Mutational analysis of a nanobody designed against a YCII-related protein

The target is a YCII-related domain-containing protein from Hyphomicrobiales.

Target sequence: MITYFVVQSFTLGSRGAFIADDPVPATGAEHARRLAEKLAANKAGVIAFSRSGDQATGEFEDATVLFISGDLPTEVEEAIAA

Starting nanobody, numbered sequentially along the chain: EVQLVESGGGLVQPGGSLRLSCAASGRTLILGTMGWFRQAPGQEREFVALINLPIGTTDYSDSAKGRFTISRDNAKNTVYLQMNSLKPEDTGVYFCAADNAFRSGYDYWGQGTQVTVSS

Predicted complex (target, then binder):
């Protein structure tokens, strides 16, 4: 089992479409939340999450959402709602 | 909706190499996991390799370690499996799979590409 933490932010482009920034790995849940809070000040939207998975089978559990701020692209919102 | 199309399979001699490609379309898969699975006739589908798309880390089954390498292009739309030192037991249909990042299970599967390792 492995667990990883990611912060993904989005910027609005000149036509109002979301542009995904490079994702940022974090060392833990609190680090991810703090980084996401910092990014939220200057980004259209931010999500921090973690995932745990089994390296032997390649199967991952549902992501745990750690922080959301602002607006997210529709495809990201749909993935979370599922 | 995501569509996955595998390519690069074929017939190769033992010890040979092949490079499989998985092209993704429909939407960008920036947050999830993509992987390769394989299935030989009469056997269950088994895990081969995965790549975590946001952070780029990779993992391999015991049978793939040291011989196979999973990678991703800069456009983030194509995932590759470089297979070296191929053995007859690597024969099977290789499937590309992807998840939606937030739900367990691989929801998206390609149709598969045949790999045959035979002398």
């Amino acid at each position: 089992m492995i667990t990883y933490f990611v912060v993904q932010s989005f910027t609005l482009g000149s036509r109002g479409a979301f542009i995904a920034d490079d994702p940022v790995p974090a060392t833990g849940a609190e680090h991810a939340r703090r980084l996401a809070e910092k990014l939220a000040a200057n980004k259209a939207g931010v999500i921090a999450f973690s995932r745990s998975g089994d390296q032997a089978t390649g199967e991952f559990e549902d992501a745990t959402v750690l922080f959301i701020s602002g607006d997210l692209p529709t495809e990201v919102e749909e993935a979370i709602a599922a | 909706e995501v569509q996955l199309v595998e390519s690069g399979g074929g017939l190769v001699q033992p010890g040979g190499s092949l490079r499989l490609s998985c092209a993704a379309s429909g939407r960008t898969l920036i947050l999830g996991t993509m992987g390769w699975f394989r299935q030989a006739p009469g056997q269950e589908r088994e895990f081969v390799a995965l790549i975590n798309l946001p952070i780029g880390t990779t993992d391999y089954s015991d049978s793939a370690k040291g011989r196979f390498t999973i990678s991703r292009d800069n456009a983030k739309n194509t995932v590759y499996l470089q297979m070296n030192s191929l053995k007859p037991e690597d024969t099977g249909v290789y499937f590309c799979a992807a998840d939606n990042a937030f739900r367990s299970g691989y929801d998206y599967w390609g149709q598969g590409t045949q790999v045959t390792v035979s002398s």

All structures and changes in binding described here are predictions of a computational model, not experimental observations.

Design 1. The Pro54Trp variant is predicted to bind about as well as the starting nanobody, which remains the parent sequence. In CDR2, the proline rests against target Val6 and Pro23, and tryptophan extends this contact to Tyr4, Gln8 and Phe49. However, binder Leu31 loses Gln8 and Phe49, and binder Phe47 loses target Ala56. The large ring seems to take over surface from a neighbour, with little net gain.

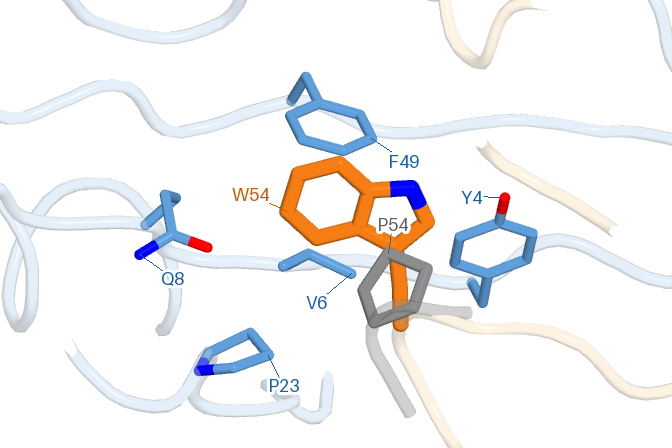
Pro54Trp beside target Tyr4, Val6, Gln8, Pro23 and Phe49, with the old side chain in gray, the new one in orange and target residues in blue. Here and below, any dashes link polar atoms that lie close in one sampled model; the text goes by what most predictions agree on, which may be fewer bonds.

Design 2. Ile30Pro leaves the modelled binder with roughly the same hold on the target, and is not adopted. The CDR1 isoleucine only grazes target Gln8, Phe10 and Ala20, and the proline makes no lasting contact. This side chain evidently has little to lose.

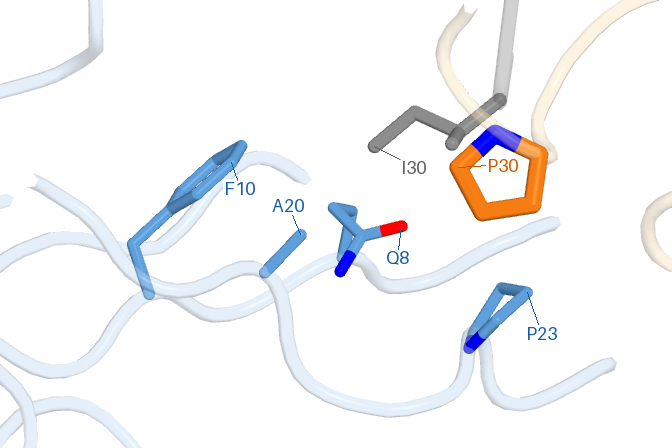
Ile30Pro with target Gln8, Phe10, Ala20 and Pro23.

Design 3. In predicted binding, Asn52Ser is a step backward from the parent sequence. The CDR2 asparagine lies against target Tyr4 and forms a hydrogen bond with it. Serine keeps the contact but not the bond, probably because it is too short. New contacts from binder Ala101 to target Arg51 and from binder Tyr106 to target Glu59 do not compensate.

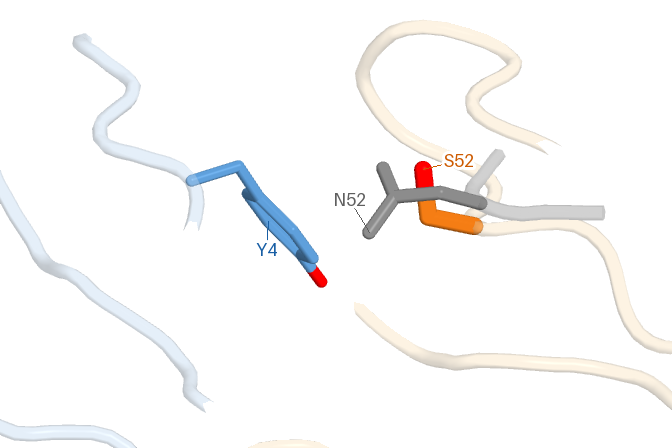
Asn52Ser next to target Tyr4.

Design 4. The sequence containing Arg103Phe is computed to bind more loosely. The CDR3 arginine leans on Ala82, at the end of the target chain, and donates a hydrogen bond to its backbone. Phenylalanine still touches Ala82 but cannot supply that bond. Its own backbone bonds to target Asp62, while binder Ser104 loses target Glu61. A positive, hydrogen-bonding side chain probably suits this acidic region better than an aromatic ring.

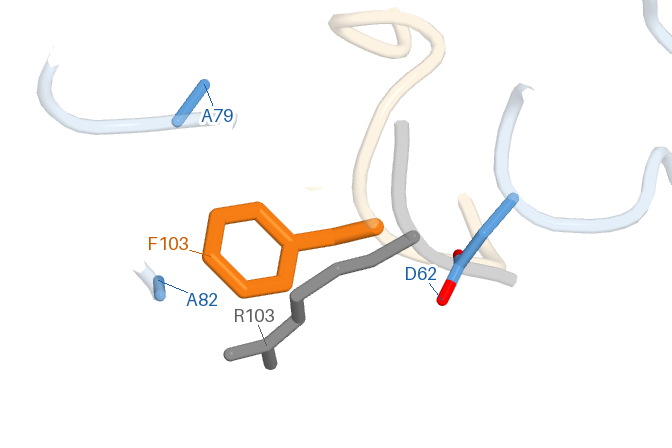
Arg103Phe with target Asp62, Ala79 and Ala82.

Design 5. Ala101Ser+Ser104Asp is expected to weaken the complex. In CDR3, Ser101 lacks the backbone hydrogen bond that alanine makes to target Arg51. Asp104 preserves the serine's contact with target Glu61 and its backbone bond to Asp62, but brings a negative charge close to that aspartate. Either the missing bond or charge repulsion could be responsible, and the pair does not separate them.

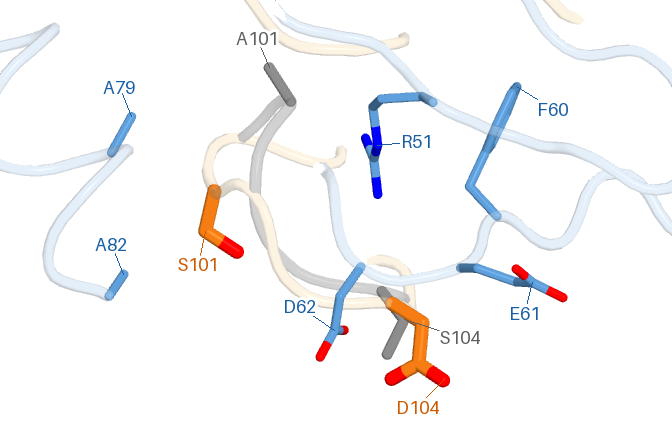
Ala101Ser+Ser104Asp with target Arg51, Phe60, Glu61 and Asp62.

Design 6. Set against the parent sequence, the Thr33Val variant shows superior predicted binding. The CDR1 threonine merely brushes target Tyr4, Arg51 and Phe60, whereas valine settles against Phe60. The two side chains have nearly the same shape, so the gain plausibly comes from presenting a methyl group in place of a hydroxyl to the aromatic ring. This variant becomes the parent sequence.

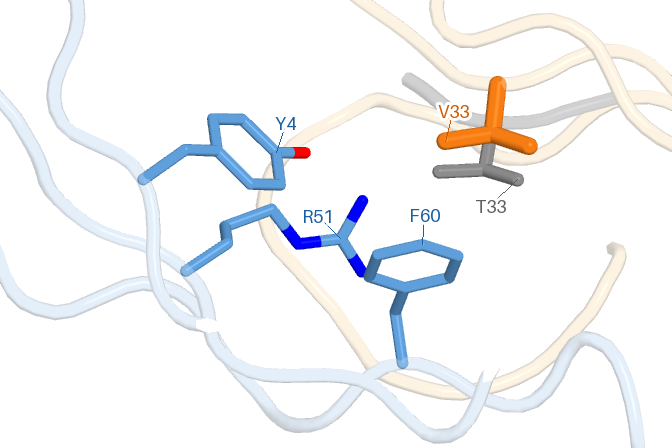
Thr33Val among target Tyr4, Arg51 and Phe60.

Design 7. The Phe102Leu variant appears about equal to the parent sequence in the model, and is not carried forward. The CDR3 phenylalanine occupies a hydrophobic pocket between a target strand (Ile47, Phe49) and helix (Val76, Ala79, Ile80), and both touches and pairs backbones with target Ala63. Leucine retains Phe49, Val76, Ala79 and the backbone bond, while peripheral contacts shift in both directions. A somewhat smaller hydrophobic group apparently suffices.

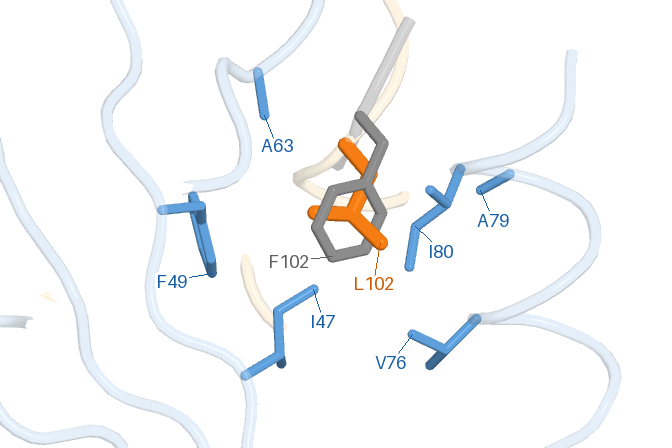
Phe102Leu with target Ile47, Phe49, Ala63, Val76, Ala79 and Ile80.

Design 8. Ser104Tyr lowers the binder's computed affinity for the target. The backbone hydrogen bond to target Asp62 survives, but the side chain meets Glu59 in place of Glu61. Elsewhere, binder Phe47 loses target Gly58, while binder Leu50 and Thr57 gain contacts with target Gln55. The bulky ring may disturb how the nanobody sits on this edge of the site.

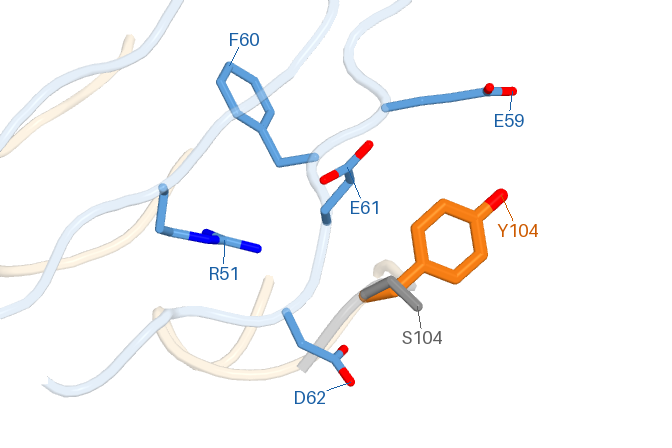
Ser104Tyr near target Glu59, Phe60, Glu61 and Asp62.

Design 9. Phe102Asp is predicted to be a large step backward from the parent sequence. The model no longer places the binder with any confidence, so the new contacts cannot be interpreted. A likely cause is that the hydrophobic pocket formerly filled by phenylalanine offers a carboxylate nothing in return for shedding its water.

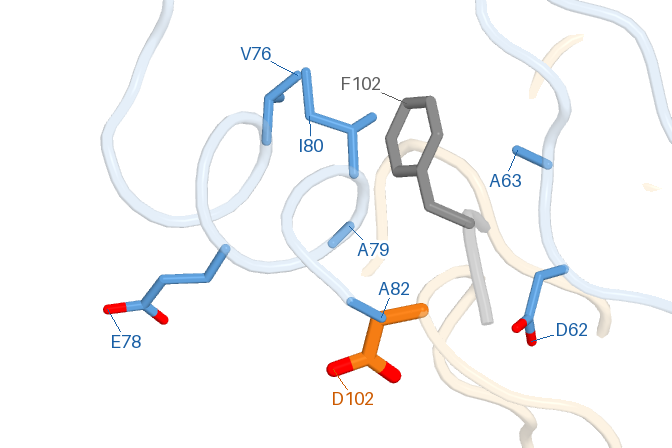
Phe102Asp with target Asp62, Ala63, Val76, Glu78, Ala79 and Ile80.

Design 10. The sequence containing Ser104Val binds less tightly in the model. Valine keeps both the contact with target Glu61 and the backbone bond to Asp62, so the contacts do not explain the loss. Together with the tyrosine result, it suggests that this acidic loop prefers a small, polar neighbour.

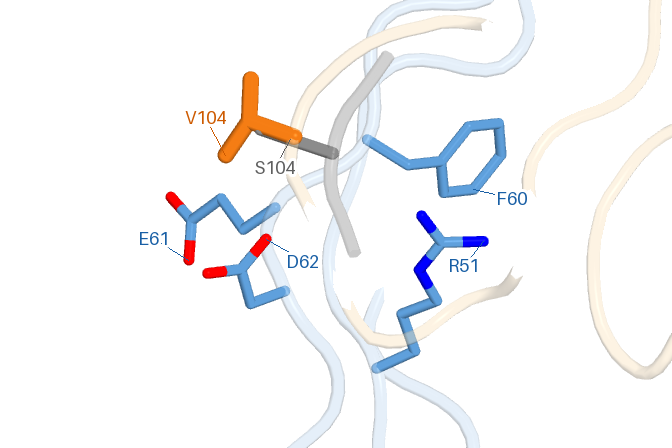
Ser104Val beside target Arg51, Phe60, Glu61 and Asp62.

Design 11. Val33Phe is expected to make the complex less stable. Valine engages only target Phe60, whereas phenylalanine also reaches Tyr4 and Arg51, so the broader contact brings no benefit. The ring may crowd these target residues, which have other binder partners in Asn52 and Asp99. Position 33 seems to call for a compact nonpolar group.

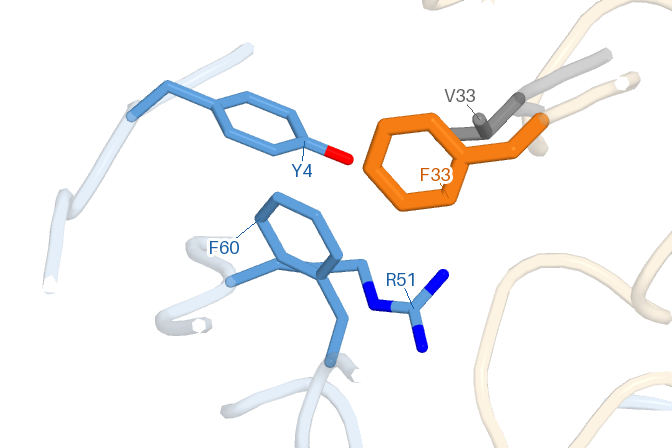
Val33Phe among target Tyr4, Arg51 and Phe60.

Design 12. Compared with the parent sequence, the Phe102Thr variant has greatly inferior predicted binding. Of the pocket residues, threonine touches only target Ala79. The backbone bond to target Ala63 passes to binder Ala101, and the backbone of binder Arg103 exchanges target Arg51 for Asp62. Threonine is probably too small and polar to anchor CDR3, allowing the loop to slip.

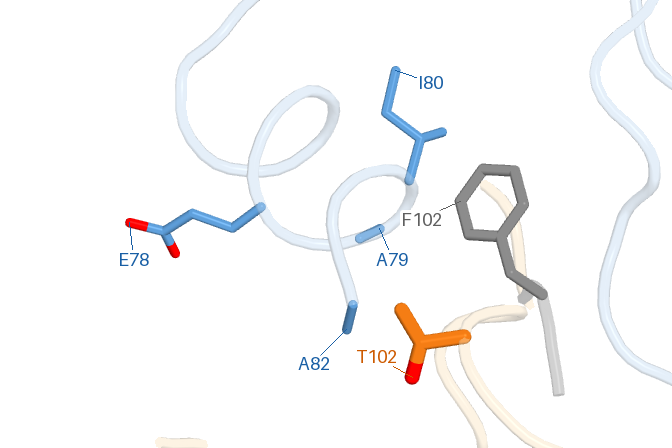
Phe102Thr with target Glu78, Ala79, Ile80 and Ala82, the old binder laid onto the new pose.

Design 13. The Phe102Trp+Tyr106Arg variant is modelled as a weaker binder. Tryptophan keeps most of the pocket contacts but loses target Ile80 and the backbone bond to Ala63. In CDR3, Tyr106 lies against target Gly58 and hydrogen-bonds to its backbone, whereas arginine finds no steady partner. The framework residue Phe47 also leaves target Ala56, Thr57 and Gly58. With two regions disturbed, neither mutation can be singled out.

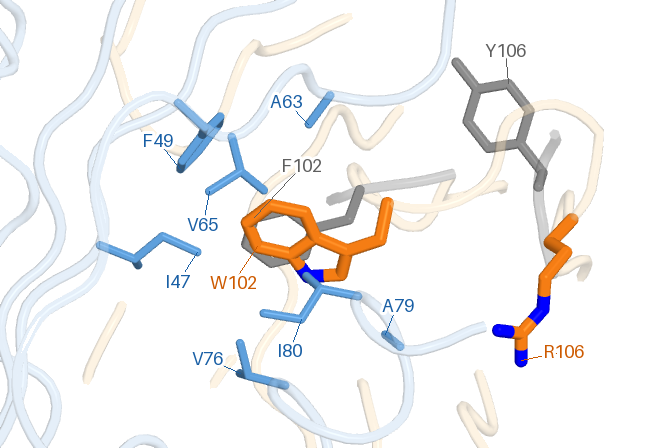
Phe102Trp+Tyr106Arg, with target Ile47, Phe49, Ala63, Val76, Ala79 and Ile80 drawn.

Design 14. Leu29Tyr+Ala101Met raises the predicted affinity for the target. Leu29 in CDR1 has no stable contact, but tyrosine lies against target Phe10, Ala20, Pro73 and Glu75, and hydrogen-bonds to Glu75. Met101 keeps the backbone bond to target Arg51 and adds a nonpolar contact with Phe49. Binder Asn100 trades its contact with target Ala79 for a backbone bond to Arg51. Either mutation could contribute, and both enter the parent sequence.

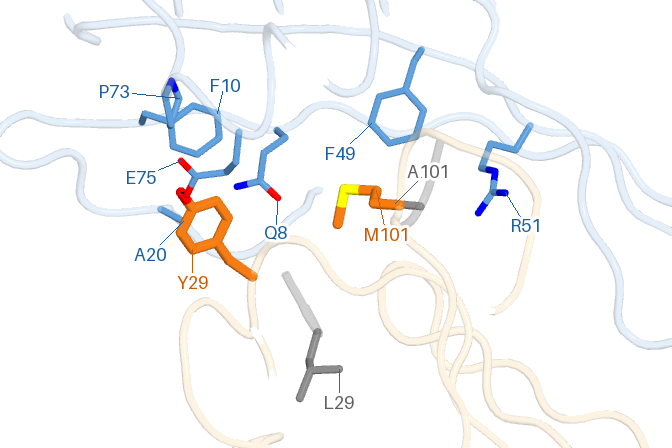
Leu29Tyr+Ala101Met with target Phe10, Ala20, Phe49, Arg51, Pro73 and Glu75, the old binder laid onto the new pose.

Design 15. In computed binding, Asn100Met+Phe102His falls far behind the parent sequence. His102 retains only target Ala79, which Met100 scarcely reaches. Binder positions 100, 101 and 103 all lose their backbone bonds to target Arg51, and binder Asn52 loses its bond to Tyr4. The pattern resembles that of threonine at 102 and is consistent with a polar residue failing to hold the pocket, although Met100 may share the responsibility.

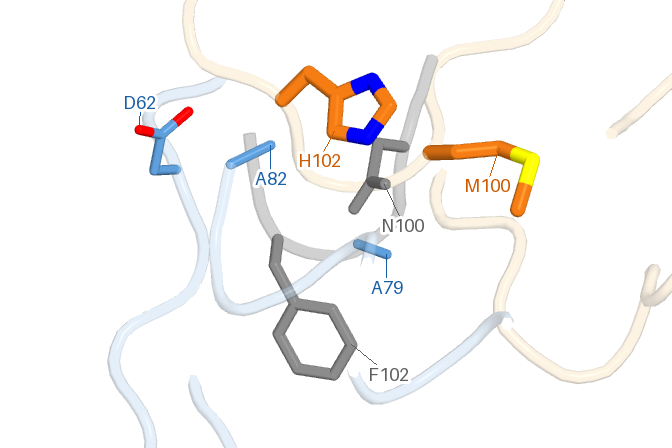
Asn100Met+Phe102His with target Asp62, Ala79 and Ala82, the old binder laid onto the new pose.

Design 16. The sequence containing Met101Pro is predicted to bind much more loosely. Proline keeps the contact with target Phe49 and the bond to Arg51, also presses against Arg51, and takes over the backbone bond to Ala63. Its neighbours suffer, as binder Asn100 loses its bond to Arg51, and binder Phe102 loses both its Ala63 bond and its contact with target Val76. The rigid ring probably distorts this stretch of CDR3.

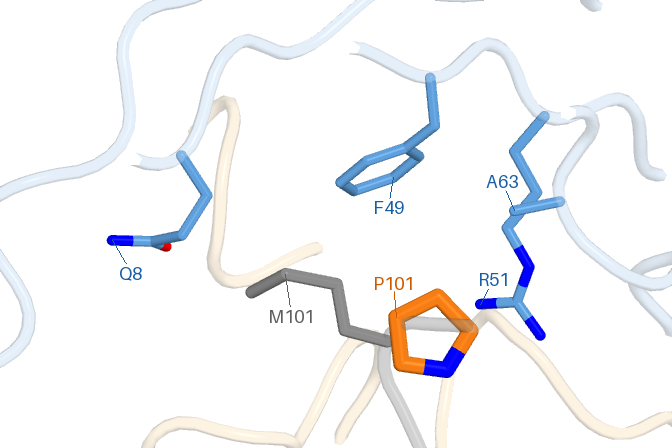
Met101Pro with target Gln8, Phe49, Arg51 and Ala63.

Design 17. Met101His is expected to weaken the complex greatly. Like methionine, histidine touches target Phe49 and bonds to Arg51 through its backbone, and the only loss is between binder Ile55 and target Pro25. These contacts do not account for so large an effect. A stiff, polar ring may fit beside Phe49 less well than a flexible, nonpolar chain.

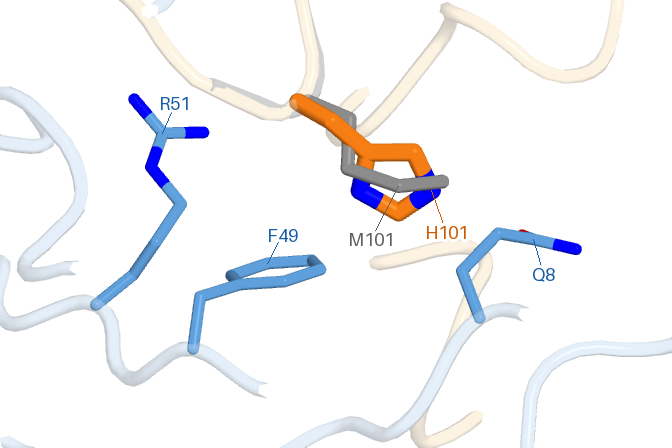
Met101His with target Gln8, Phe49 and Arg51.

Design 18. When the Pro54Leu variant is compared with the parent sequence, its modelled binding is stronger. Leucine preserves the proline's contacts with target Val6 and Pro23 and adds Phe49. Tryptophan also reaches Phe49, in an earlier parent, but at the expense of other contacts. A medium-sized hydrophobic side chain seems to fill the space without displacing its neighbours. This variant becomes the parent sequence.

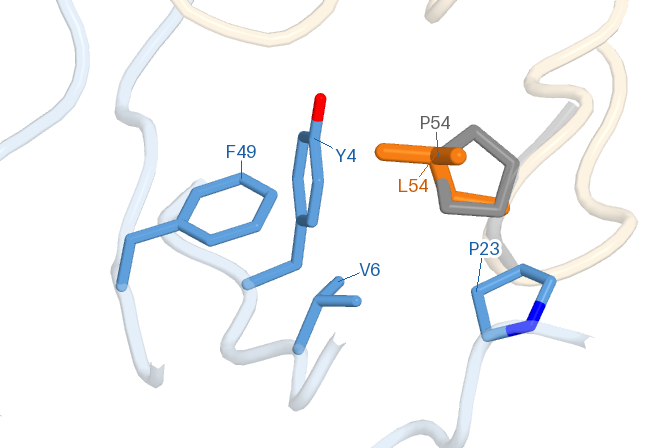
Pro54Leu with target Tyr4, Val6, Pro23 and Phe49.

Design 19. The Asn100His+Phe102Leu variant is predicted to bind much like the parent sequence, and is not adopted. His100 keeps the backbone bond to target Arg51, touches Ala79 and hydrogen-bonds to the backbone of Glu75. Leu102 holds the Ala63 bond and all the pocket contacts except target Val76, which binder Met101 picks up. Binder Tyr29 no longer rests against Glu75. Gains and losses appear to balance, and leucine is again tolerated in the pocket.

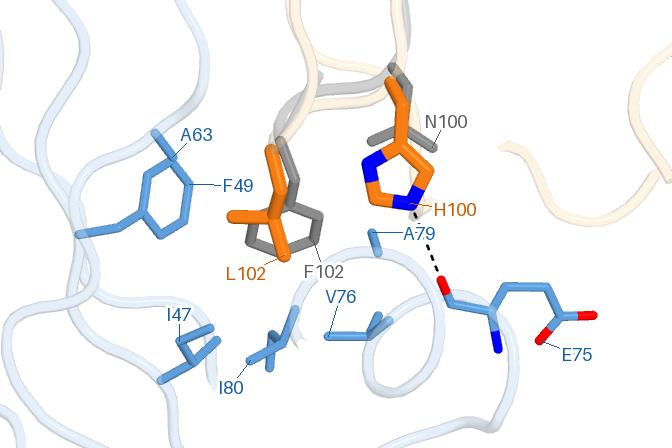
Asn100His+Phe102Leu with target Ile47, Phe49, Ala63, Glu75, Val76, Ala79 and Ile80.

The best design overall is design 18, which carries Leu29Tyr+Thr33Val+Pro54Leu+Ala101Met. It is predicted to bind far better than the starting nanobody, and its interface is modelled with confidence.

Final sequence: EVQLVESGGGLVQPGGSLRLSCAASGRTYILGVMGWFRQAPGQEREFVALINLLIGTTDYSDSAKGRFTISRDNAKNTVYLQMNSLKPEDTGVYFCAADNMFRSGYDYWGQGTQVTVSS

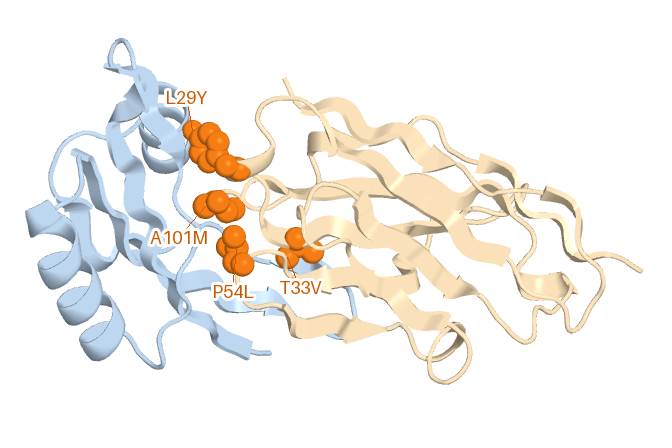
The whole final complex, with the target in pale blue, the binder in pale orange and the side chains that differ from the start as orange spheres.

Above all, the predictions favor a sizeable hydrophobic residue at binder position 102, in the pocket formed by target Ile47, Phe49, Val76, Ala79 and Ile80. Phenylalanine and leucine both serve, whereas every design with aspartate, threonine or histidine there is predicted to bind far more weakly. The surrounding CDR3 backbone should keep its hydrogen bonds to target Arg51, Asp62 and Ala63. This is compatible with methionine at 101, while proline and histidine there are strongly disfavored.

Around that anchor, the predictions favor nonpolar side chains of measured size, with binder Val33 against target Phe60 and binder Leu54 against target Val6, Pro23 and Phe49. Large aromatic rings at these positions touch more of the target without improving predicted binding. Binder Tyr29, which covers target Phe10 and Ala20 and bonds to Glu75, belongs to the favored design, although its benefit is not separated from that of Met101.

At the polar margins, the predictions favor keeping binder Asn52 for target Tyr4, Arg103 for target Asp62 and Ala82, and a small serine at 104 beside target Glu61 and Asp62. The salt bridges from binder Asp99 to target Arg51 and from binder Arg27 to target Glu75 complete the modelled interface, along with binder Phe47 and Tyr106 on target Gly58, though none is tested alone. The changes to avoid are polar groups in the pocket, shortened hydrogen-bonding side chains, and bulky, nonpolar or possibly acidic residues against the target's acidic loop.